# Reading the interface of a minibinder for an Enterococcus protein

Our target is an AMP-dependent synthetase/ligase domain-containing protein from Enterococcus, possibly a single domain of it: MMETITYSPLNLFTNFQEAAANFSETPIIFDEPLSAFPELGLETTYKKCCESVLKRAYQLAHLGVKSGDKVIIYKSSAFDTYLLAVSVSYLGAVPVMTSYHLPTTTMEVFIDRLEDPFILFDDETKKRVREISNGTKSKQIPNPWC

We start from this 73-residue minibinder: SPRPGETLRIKDISMDYILRVVRALRRGEDPESEEDREIKEQVRDFFAAFGVDLEALARNIREGNVIFLSEDD

A model of the two together, with the target as the first chain:
Amino acid sequence: MMETITYSPLNLFTNFQEAAANFSETPIIFDEPLSAFPELGLETTYKKCCESVLKRAYQLAHLGVKSGDKVIIYKSSAFDTYLLAVSVSYLGAVPVMTSYHLPTTTMEVFIDRLEDPFILFDDETKKRVREISNGTKSKQIPNPWC
Amino acid sequence: SPRPGETLRIKDISMDYILRVVRALRRGEDPESEEDREIKEQVRDFFAAFGVDLEALARNIREGNVIFLSEDD
């Protein structure tokens, strides 16, 4: 006998969704604006964060991010980076968290290892991203999107 | 964790601190200095804001739901 086991997936989105459900109207104050989530400003709520996470997930899906894809987040803010990682997880894709200090040569290694990853980058990392020698083996998306 | 009526104030943190703690979690290592203990607490607080304790973070990593990459790991 084989039994099909169905359960809610444990991932970064489901973890965040649970927190947002418990603290929906809790005010959140950031010390700096989130460049990936400009609509949130400096004062927001868990509910608004969750709504913005979904909006970013839909934007990423529109750009071609699918379940199972690897998405490198190569940005200067950890909170910005992690909140984007929650959006990536909603799609069933895999966020790849890195330091924004990593040099171009390390990113080239990651691109080969991850096989055609997406790369979300910002103004702090854009120069290094442009210099990646195997950059055509990735799909590069500036964040915030302009 | 926030309580009803409380405001959550979030300070951003270095990804390098997060990567240090993730490396220690992968190896089952405890912090060896007061500085490392303080970094671990900051990282714990950061993830708690997202509903993720360090055990849940470790599970997400083991199950492939998130990948942390650093130059040396």
């Amino acid at each position: 006998m084989m039994e099909t086991i169905t359960y809610s997936p444990l991932n970064l989105f489901t973890n965040f969704q649970e927190a947002a459900a418990n603290f929906s109207e809790t005010p959140i104050i950031f010390d700096e604006p989130l460049s990936a989530f400009p609509e949130l400003g400096l004062e927001t709520t868990y509910k608004k964060c969750c709504e913005s996470v979904l909006k970013r997930a839909y934007q990423l899906a529109h750009l071609g991010v699918k379940s199972g894809d690897k998405v490198i987040i190569y940005k200067s803010s950890a909170f910005d980076t992690y909140l984007l990682a929650v959006s990536v997880s909603y799609l069933g894709a895999v966020p790849v968290m890195t330091s924004y200090h990593l040099p171009t040569t390390t990113m080239e290694v990651f691109i080969d290892r991850l096989e055609d990853p997406f790369i979300l980058f910002d103004d702090e990392t854009k120069k290094r991203v442009r210099e990646i020698s195997n950059g055509t083996k990735s799909k590069q998306i500036p964040n915030p999107w302009c | 964790s926030p309580r009803p009526g409380e405001t959550l104030r979030i300070k951003d943190i270095s990804m390098d601190y997060i990567l240090r703690v993730v490396r220690a979690l992968r190896r089952g290592e405890d912090p060896e200095s007061e500085e490392d203990r303080e970094i671990k607490e900051q990282v714990r607080d950061f993830f708690a804001a997202f509903g993720v304790d360090l055990e849940a973070l470790a599970r997400n990593i083991r199950e492939g739901n998130v990948i942390f990459l650093s130059e040396d790991d």

The site offers two strand edges for backbone hydrogen bonds. Binder residues 8 and 10 pair with target Pro27, Ile29 and Asp31, while binder residues 67 and 69 pair with target Pro95 and Met97. Between them, the binder's second helix meets an aromatic patch that includes target Phe16, Phe79 and Tyr82.

All the structures here are models, and the effects on binding are computed estimates that no experiment has checked. Each variant mutates the baseline, the best binder so far, and is compared with it.

## The loops and the third helix

We begin with Ile13Asn and Glu71Tyr, a pair predicted to be very harmful. Binder residue 13 loses its faint touch on target Ala78, while the tyrosine rests on target Leu102 as the glutamate did. Farther off, binder Pro2 leaves target Phe23 and Thr26. The local changes hardly explain so large an effect.

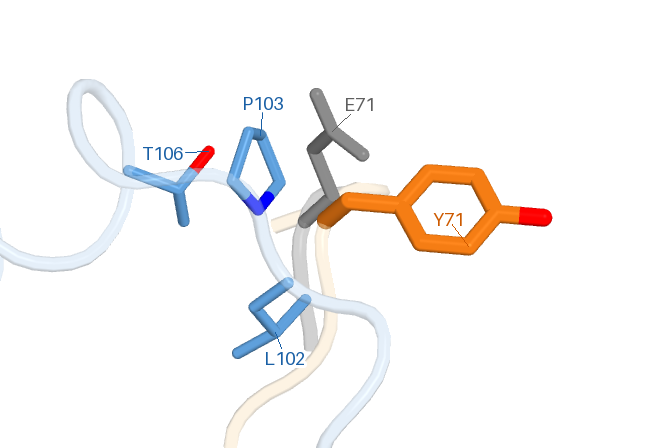
Glu71Tyr near target Leu102, with the old side chain gray, the new one orange and target residues blue. Here and below, any dashes link polar atoms that lie close in one sampled model; the description keeps to bonds found in a majority of the models.

Pro2Ile, Asp12Gln and Asn60Met together are predicted to be harmless, with no real gain. Binder residue 2 trades target Thr26 for Tyr46, and the glutamine keeps hydrogen bonds to target Asp31, Ser77 and Phe79. The methionine replaces a hydrogen bond to target Asn15 with broader packing, perhaps an even exchange.

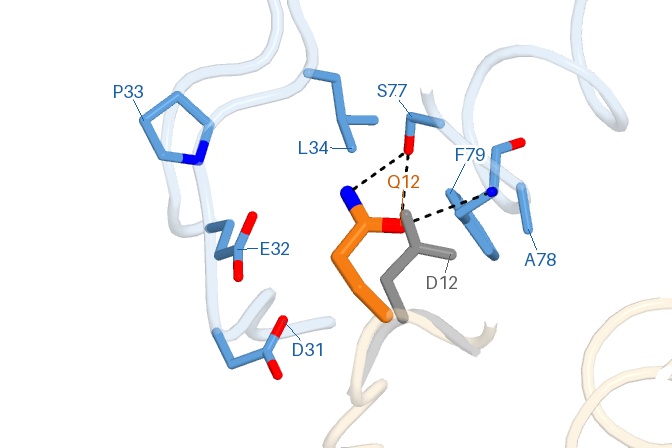
Asp12Gln among target Asp31, Glu32, Ser77 and Phe79.

For Glu63Asn with Ile67Thr, the prediction is neutral. The glutamate only grazed target Leu10. The threonine gives up target Lys70 and Val94 but preserves the strand's backbone hydrogen bonds, which may matter more.

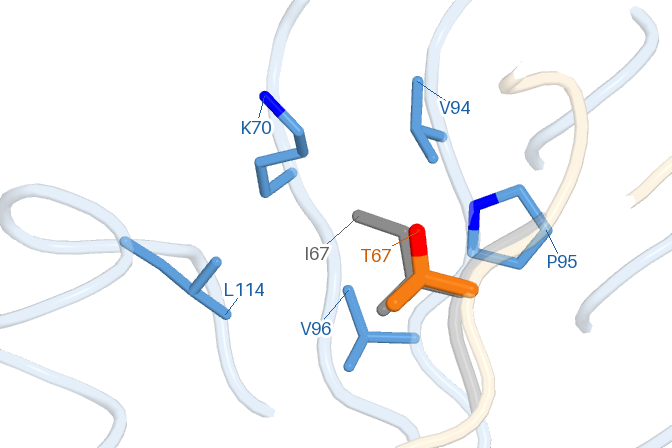
Ile67Thr beside target Lys70, Val94 and Val96.

Combining Val52Asn, Asn60Arg and Glu71Thr is predicted to be severely harmful. The new asparagine gains hydrogen bonds to target Asn15 and Tyr82, but binder residue 60 loses target Leu12 and Asn15, and binder Asn65 lets go of target Leu10 and Asn11. The threonine scarcely reaches target Leu102. Burying polar groups here may cost more than the new bonds repay.

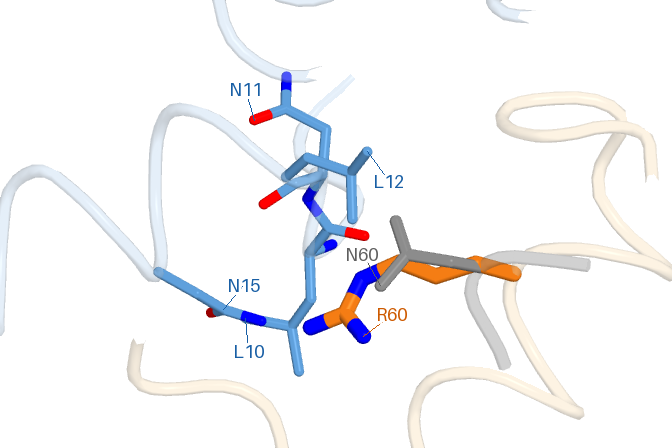
Asn60Arg beside target Asn11, Leu12 and Asn15.

## The binder's strand and the aromatic patch

Val66Met with Ile67Lys is predicted to be harmless. The methionine exchanges target Pro95 for Tyr82, and the lysine keeps all of the isoleucine's partners. Despite its charged tip, lysine has a hydrocarbon stem that can plausibly lie against target Val94 and Val96.

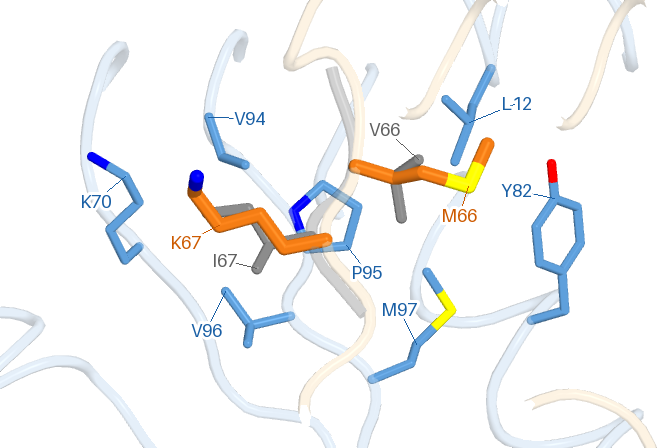
Ile67Lys and Val66Met with target Tyr82, Val94, Val96 and Met97.

Next come Gly51His, Val52Met and Phe68Leu, and the predicted effect is strongly harmful. The histidine reaches target Phe23 and Tyr46, while binder Pro2 loses its place on that phenylalanine, which suggests competition. The methionine moves from target Asn15 to Phe16 and Tyr82, and the leucine only brushes target Met97, where the ring used to pack. New contacts need not make a better interface.

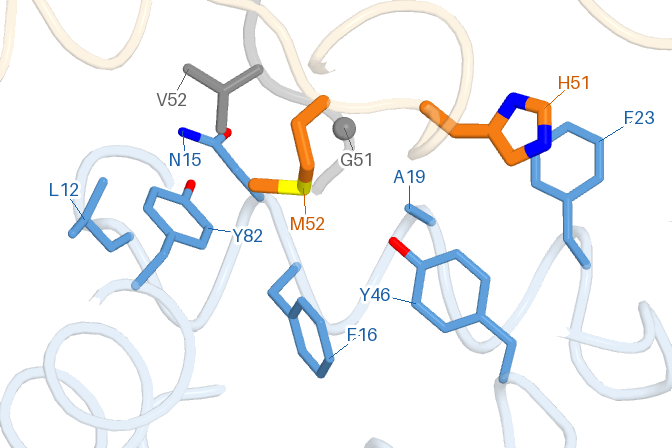
Val52Met and Gly51His near target Phe16, Phe23, Tyr46 and Tyr82.

Ile67Met and Leu69Met are predicted to make little difference. Both longer side chains reach target Leu114, and binder residue 69 adds target Arg113 and Thr98. The strand pairing persists, and extra reach apparently adds little to it.

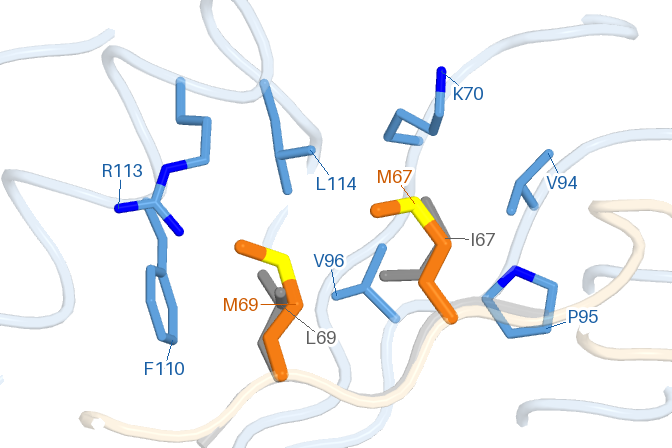
Leu69Met and Ile67Met beside target Val96, Phe110, Arg113 and Leu114.

The variant with Phe50Trp, Val66Lys and Ser70Ile is predicted to be highly harmful. The binder shifts on the target, with the tryptophan gaining target Ile28 and Tyr46 but losing Leu83. The lysine abandons the valine's contacts with target Leu12, Pro95 and Met97, while the isoleucine stays peripheral. Either excess bulk or a charge in a nonpolar spot could be responsible.

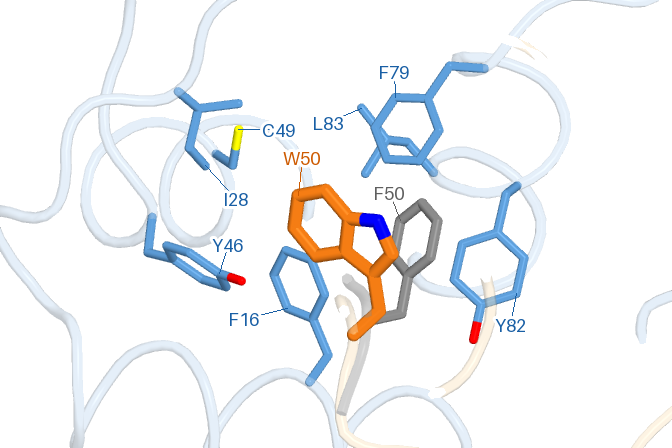
Phe50Trp among target Phe16, Ile28, Tyr46, Phe79 and Tyr82.

Leu8Tyr with Phe47His is also predicted to be very harmful. The tyrosine retains the backbone pairing but swaps target Ile28 for Thr26, and the more polar histidine loses target Tyr82. Either could matter. Binder Asp12 also loses its hydrogen bonds to target Asp31 and Ser77.

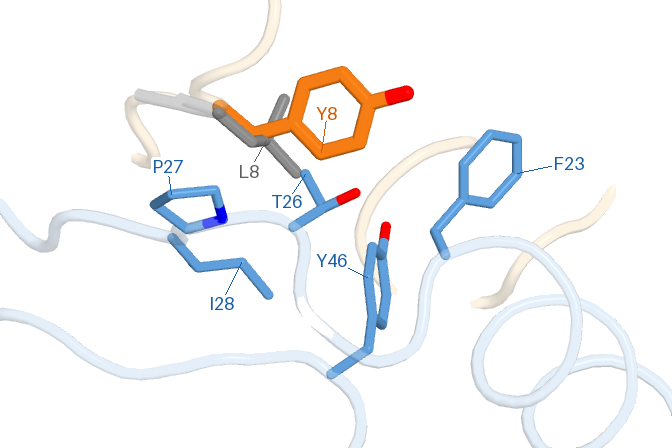
Leu8Tyr near target Thr26, Ile28 and Tyr46.

## The binder's tail and the two strand edges

Ala49Lys with Glu71Asp is predicted to be harmless. Binder residue 49 bonds to target Tyr46 through its backbone, which lysine supplies just as well. The shorter aspartate largely withdraws from target Leu102, suggesting that this contact is dispensable.

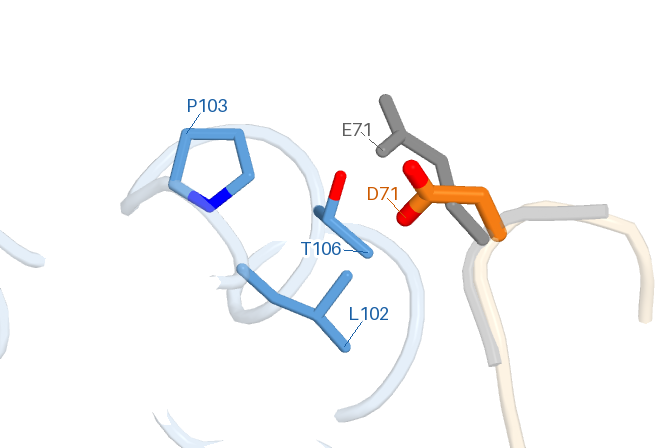
Glu71Asp near target Leu102 and Thr106.

Now take Pro2Ile, Asp12Asn and Glu71Ala, whose predicted effect is neutral. The isoleucine keeps target Phe23, and the alanine just skims target Leu102. The asparagine preserves the aspartate's hydrogen bonds and adds one to target Glu32, so a negative charge seems unnecessary here.

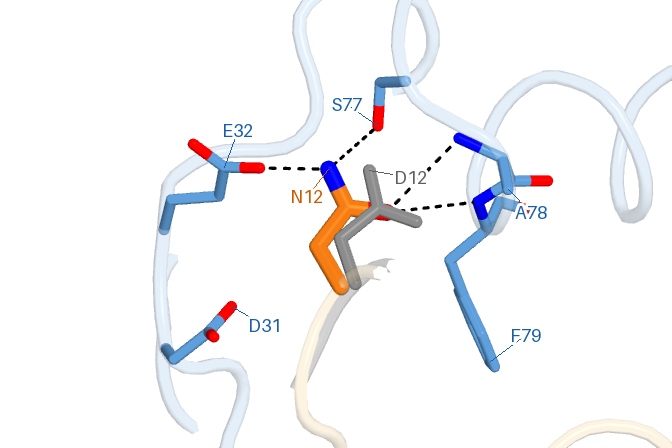
Asp12Asn among target Asp31, Glu32 and Ser77.

Arg9Leu plus Phe68Ile is predicted to be markedly harmful. The two positions still touch target Ile29 and Met97, respectively, so their own contacts don't explain it. Elsewhere, binder Phe46 loses target Ala78, and binder Phe50 loses target Leu83. Both variants lacking the ring at binder position 68 fare badly, though neither isolates it.

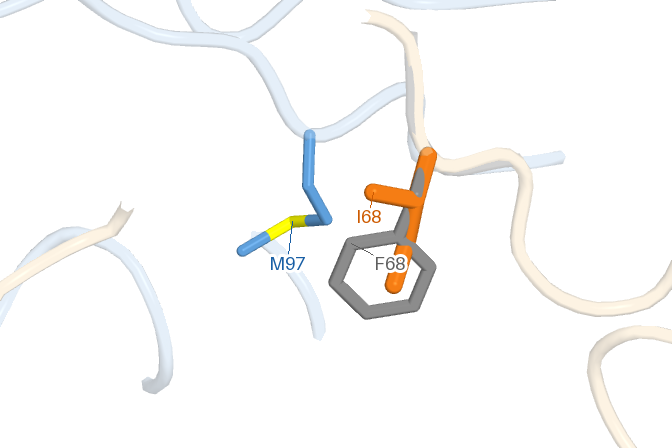
Phe68Ile beside target Met97.

With Ile10Met, Ile13Val and Glu71Leu, we have a variant predicted to be harmless. The methionine loses target Ile28 but keeps the backbone pairing and still lies against target Phe30 and Phe79, probably doing the same hydrophobic job. The valine stays marginal, and the leucine moves from target Leu102 to Thr106. Our baseline is still the starting design.

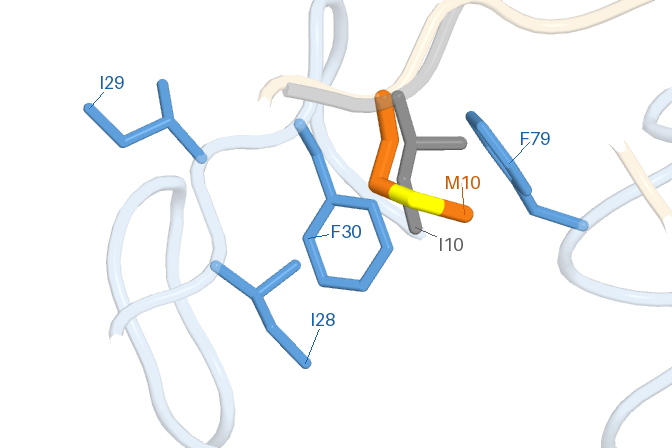
Ile10Met with target Ile28, Phe30 and Phe79.

Pro2Ile, Thr7Pro and Leu8Thr together are predicted to be helpful, and all three enter the baseline. The new threonine gives up target Ile28, keeps the backbone pairing and adds a hydrogen bond to target Tyr46. The new proline retains target Pro27 and Ile29 and may stiffen the loop. Binder Ile2 meets target Phe23 and Tyr46, and binder Pro4 joins it on the phenylalanine. Pro2Ile has appeared in neutral variants, which points toward the other mutations or the combination.

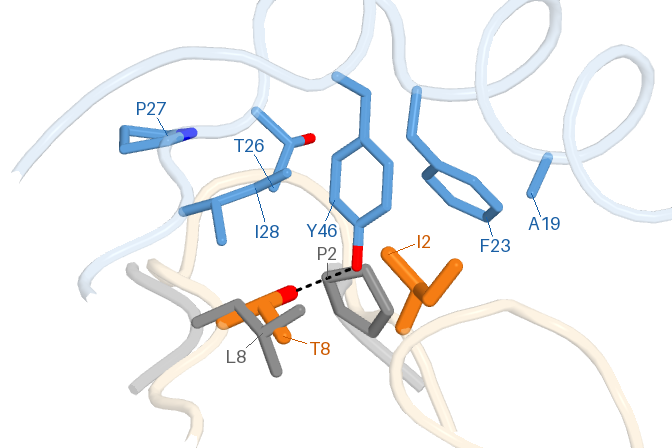
Leu8Thr and Pro2Ile near target Phe23, Pro27 and Tyr46.

## The helices and their neighboring loops

Ala56Gln, Asn65Lys and Ser70Asp are predicted to be harmless against this new baseline. The lysine trades a hydrogen bond to the backbone of target Leu10 for one to target Asn11, plausibly an even swap. The other two side chains hardly meet the target.

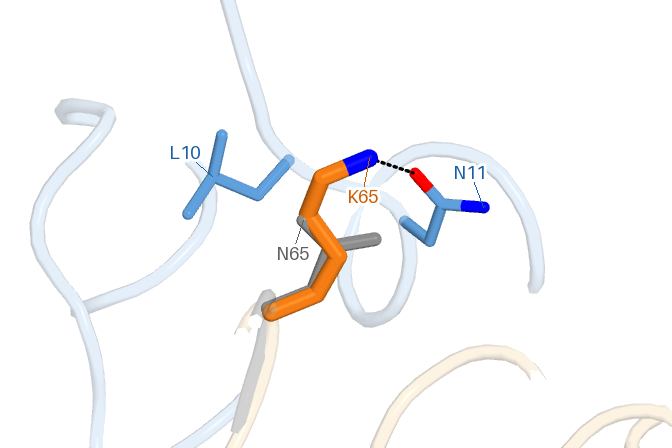
Asn65Lys beside target Leu10 and Asn11.

For Asp16Ser with Phe50Leu, the predicted effect is helpful, and we carry both forward. The serine drops a hydrogen bond to target Ser99. The leucine keeps target Phe79 but gives up Phe16, Tyr82 and Leu83. Meanwhile, binder Met15, Ile18 and Val52 gain target Thr98, Tyr82 and Leu12, respectively, so smaller side chains may let the helices settle differently. Notice that binder Asp12 loses its bonds to target Ser77, Ala78 and Phe79, which therefore seem inessential.

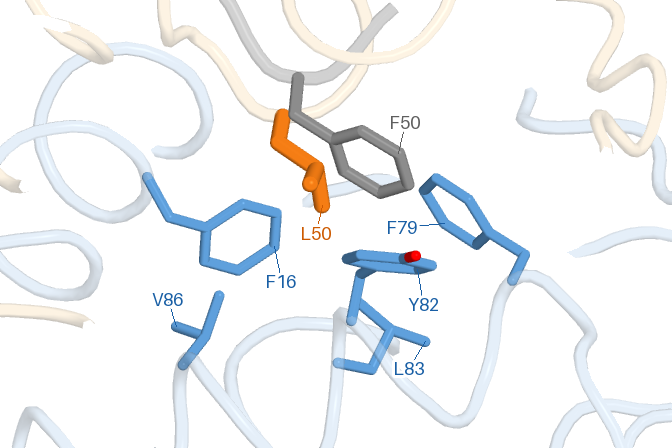
Phe50Leu among target Phe16, Phe79, Tyr82 and Leu83.

Asp12Arg with Asn60Met is predicted to be harmless, leaving the baseline unchanged. The arginine turns a like-charge encounter with target Glu32 into a salt bridge. The methionine adds packing but forfeits hydrogen bonds to target Leu12 and Asn15. These effects may cancel, or both may be small.

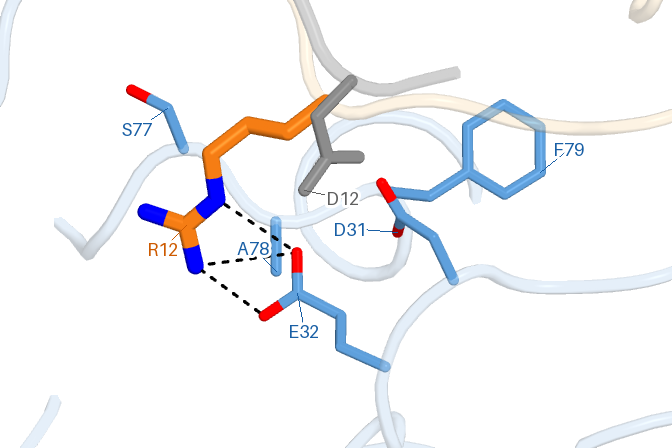
Asp12Arg near target Glu32, Ser77 and Ala78.

When Asp12Arg comes with Asp45Arg and Ile67Ala, the prediction is again neutral. The salt bridge returns without a net benefit, and binder residue 45 has no lasting target contact in either form. The alanine sheds target Lys70 and Val94, yet even this small residue maintains the strand pairing.

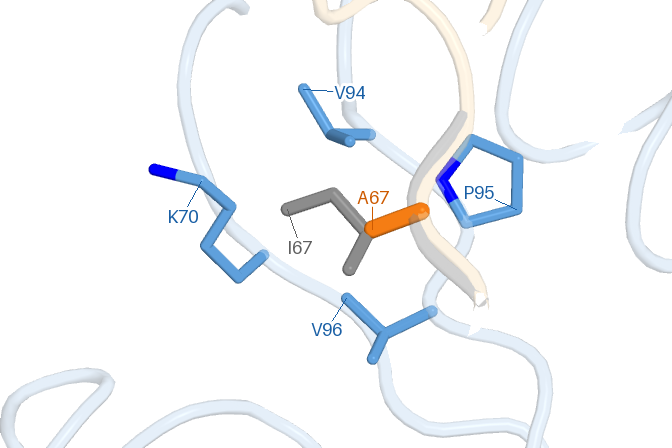
Ile67Ala beside target Lys70, Val94, Pro95 and Val96.

Asp30Pro, Arg59Glu and Asn60Met are predicted to be harmless, and we keep the baseline. Binder residue 30 stays off the interface, while the glutamate sits more firmly on target Leu10 than the arginine did. The methionine again exchanges hydrogen bonds for packing along target Leu10, Asn11, Leu12 and Asn15.

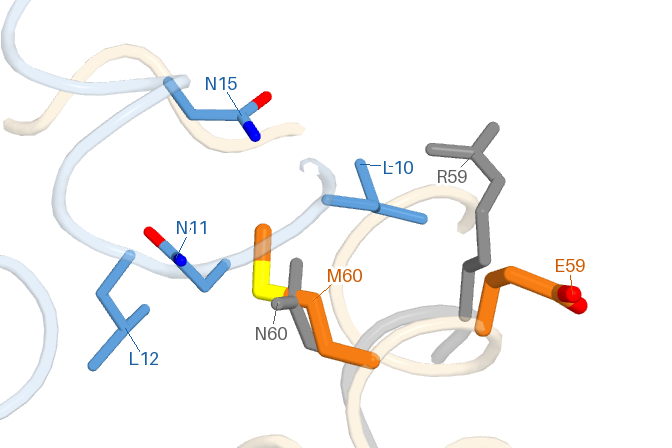
Asn60Met and Arg59Glu with target Leu10, Asn11, Leu12 and Asn15.

## The whole interface

The best design carries Pro2Ile, Thr7Pro, Leu8Thr, Asp16Ser and Phe50Leu. It is predicted to improve on the start, and its interface is modeled with confidence.

Here is its sequence: SIRPGEPTRIKDISMSYILRVVRALRRGEDPESEEDREIKEQVRDFFAALGVDLEALARNIREGNVIFLSEDD

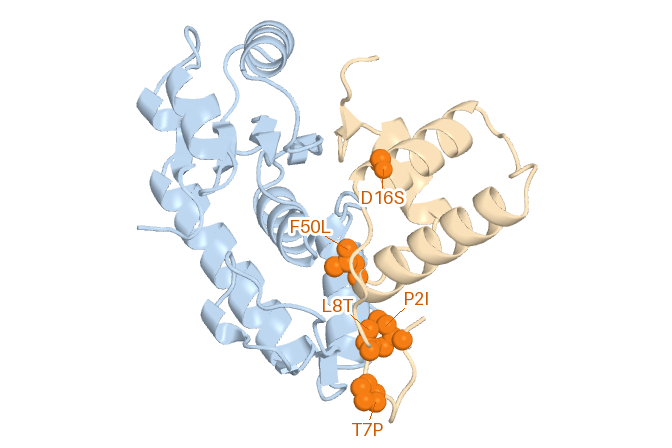
The final complex, with the target pale blue, the binder pale orange and side chains that differ from the start as orange spheres.

So what does this target want? The predictions favor backbone pairing at both strand edges. At one edge, they favor binder Ile2, Pro7 and Thr8 as a group, with the threonine bonding to target Tyr46 and a hydrophobic side chain at binder position 10. At the other, binder position 67 accepts small, polar or charged residues, and positions 66 and 69 accept methionine in place of their branched nonpolar side chains.

Between the edges, the favored binder keeps Phe46 and Phe47 against target Tyr82 and combines leucine at position 50 with serine at 16. Asparagine or methionine serves at binder position 60, and position 12 tolerates several polar side chains.

Because mutations always come in groups here, the cautions are tentative. The predictions argue against bulkier rings at binder positions 8 and 50, against losing Phe47 or Phe68, and against positive charges at 60 or 66. They also disfavor pairing Ile13Asn with Glu71Tyr, and they favor leaving the binder's Gly51 and Val52 as they are.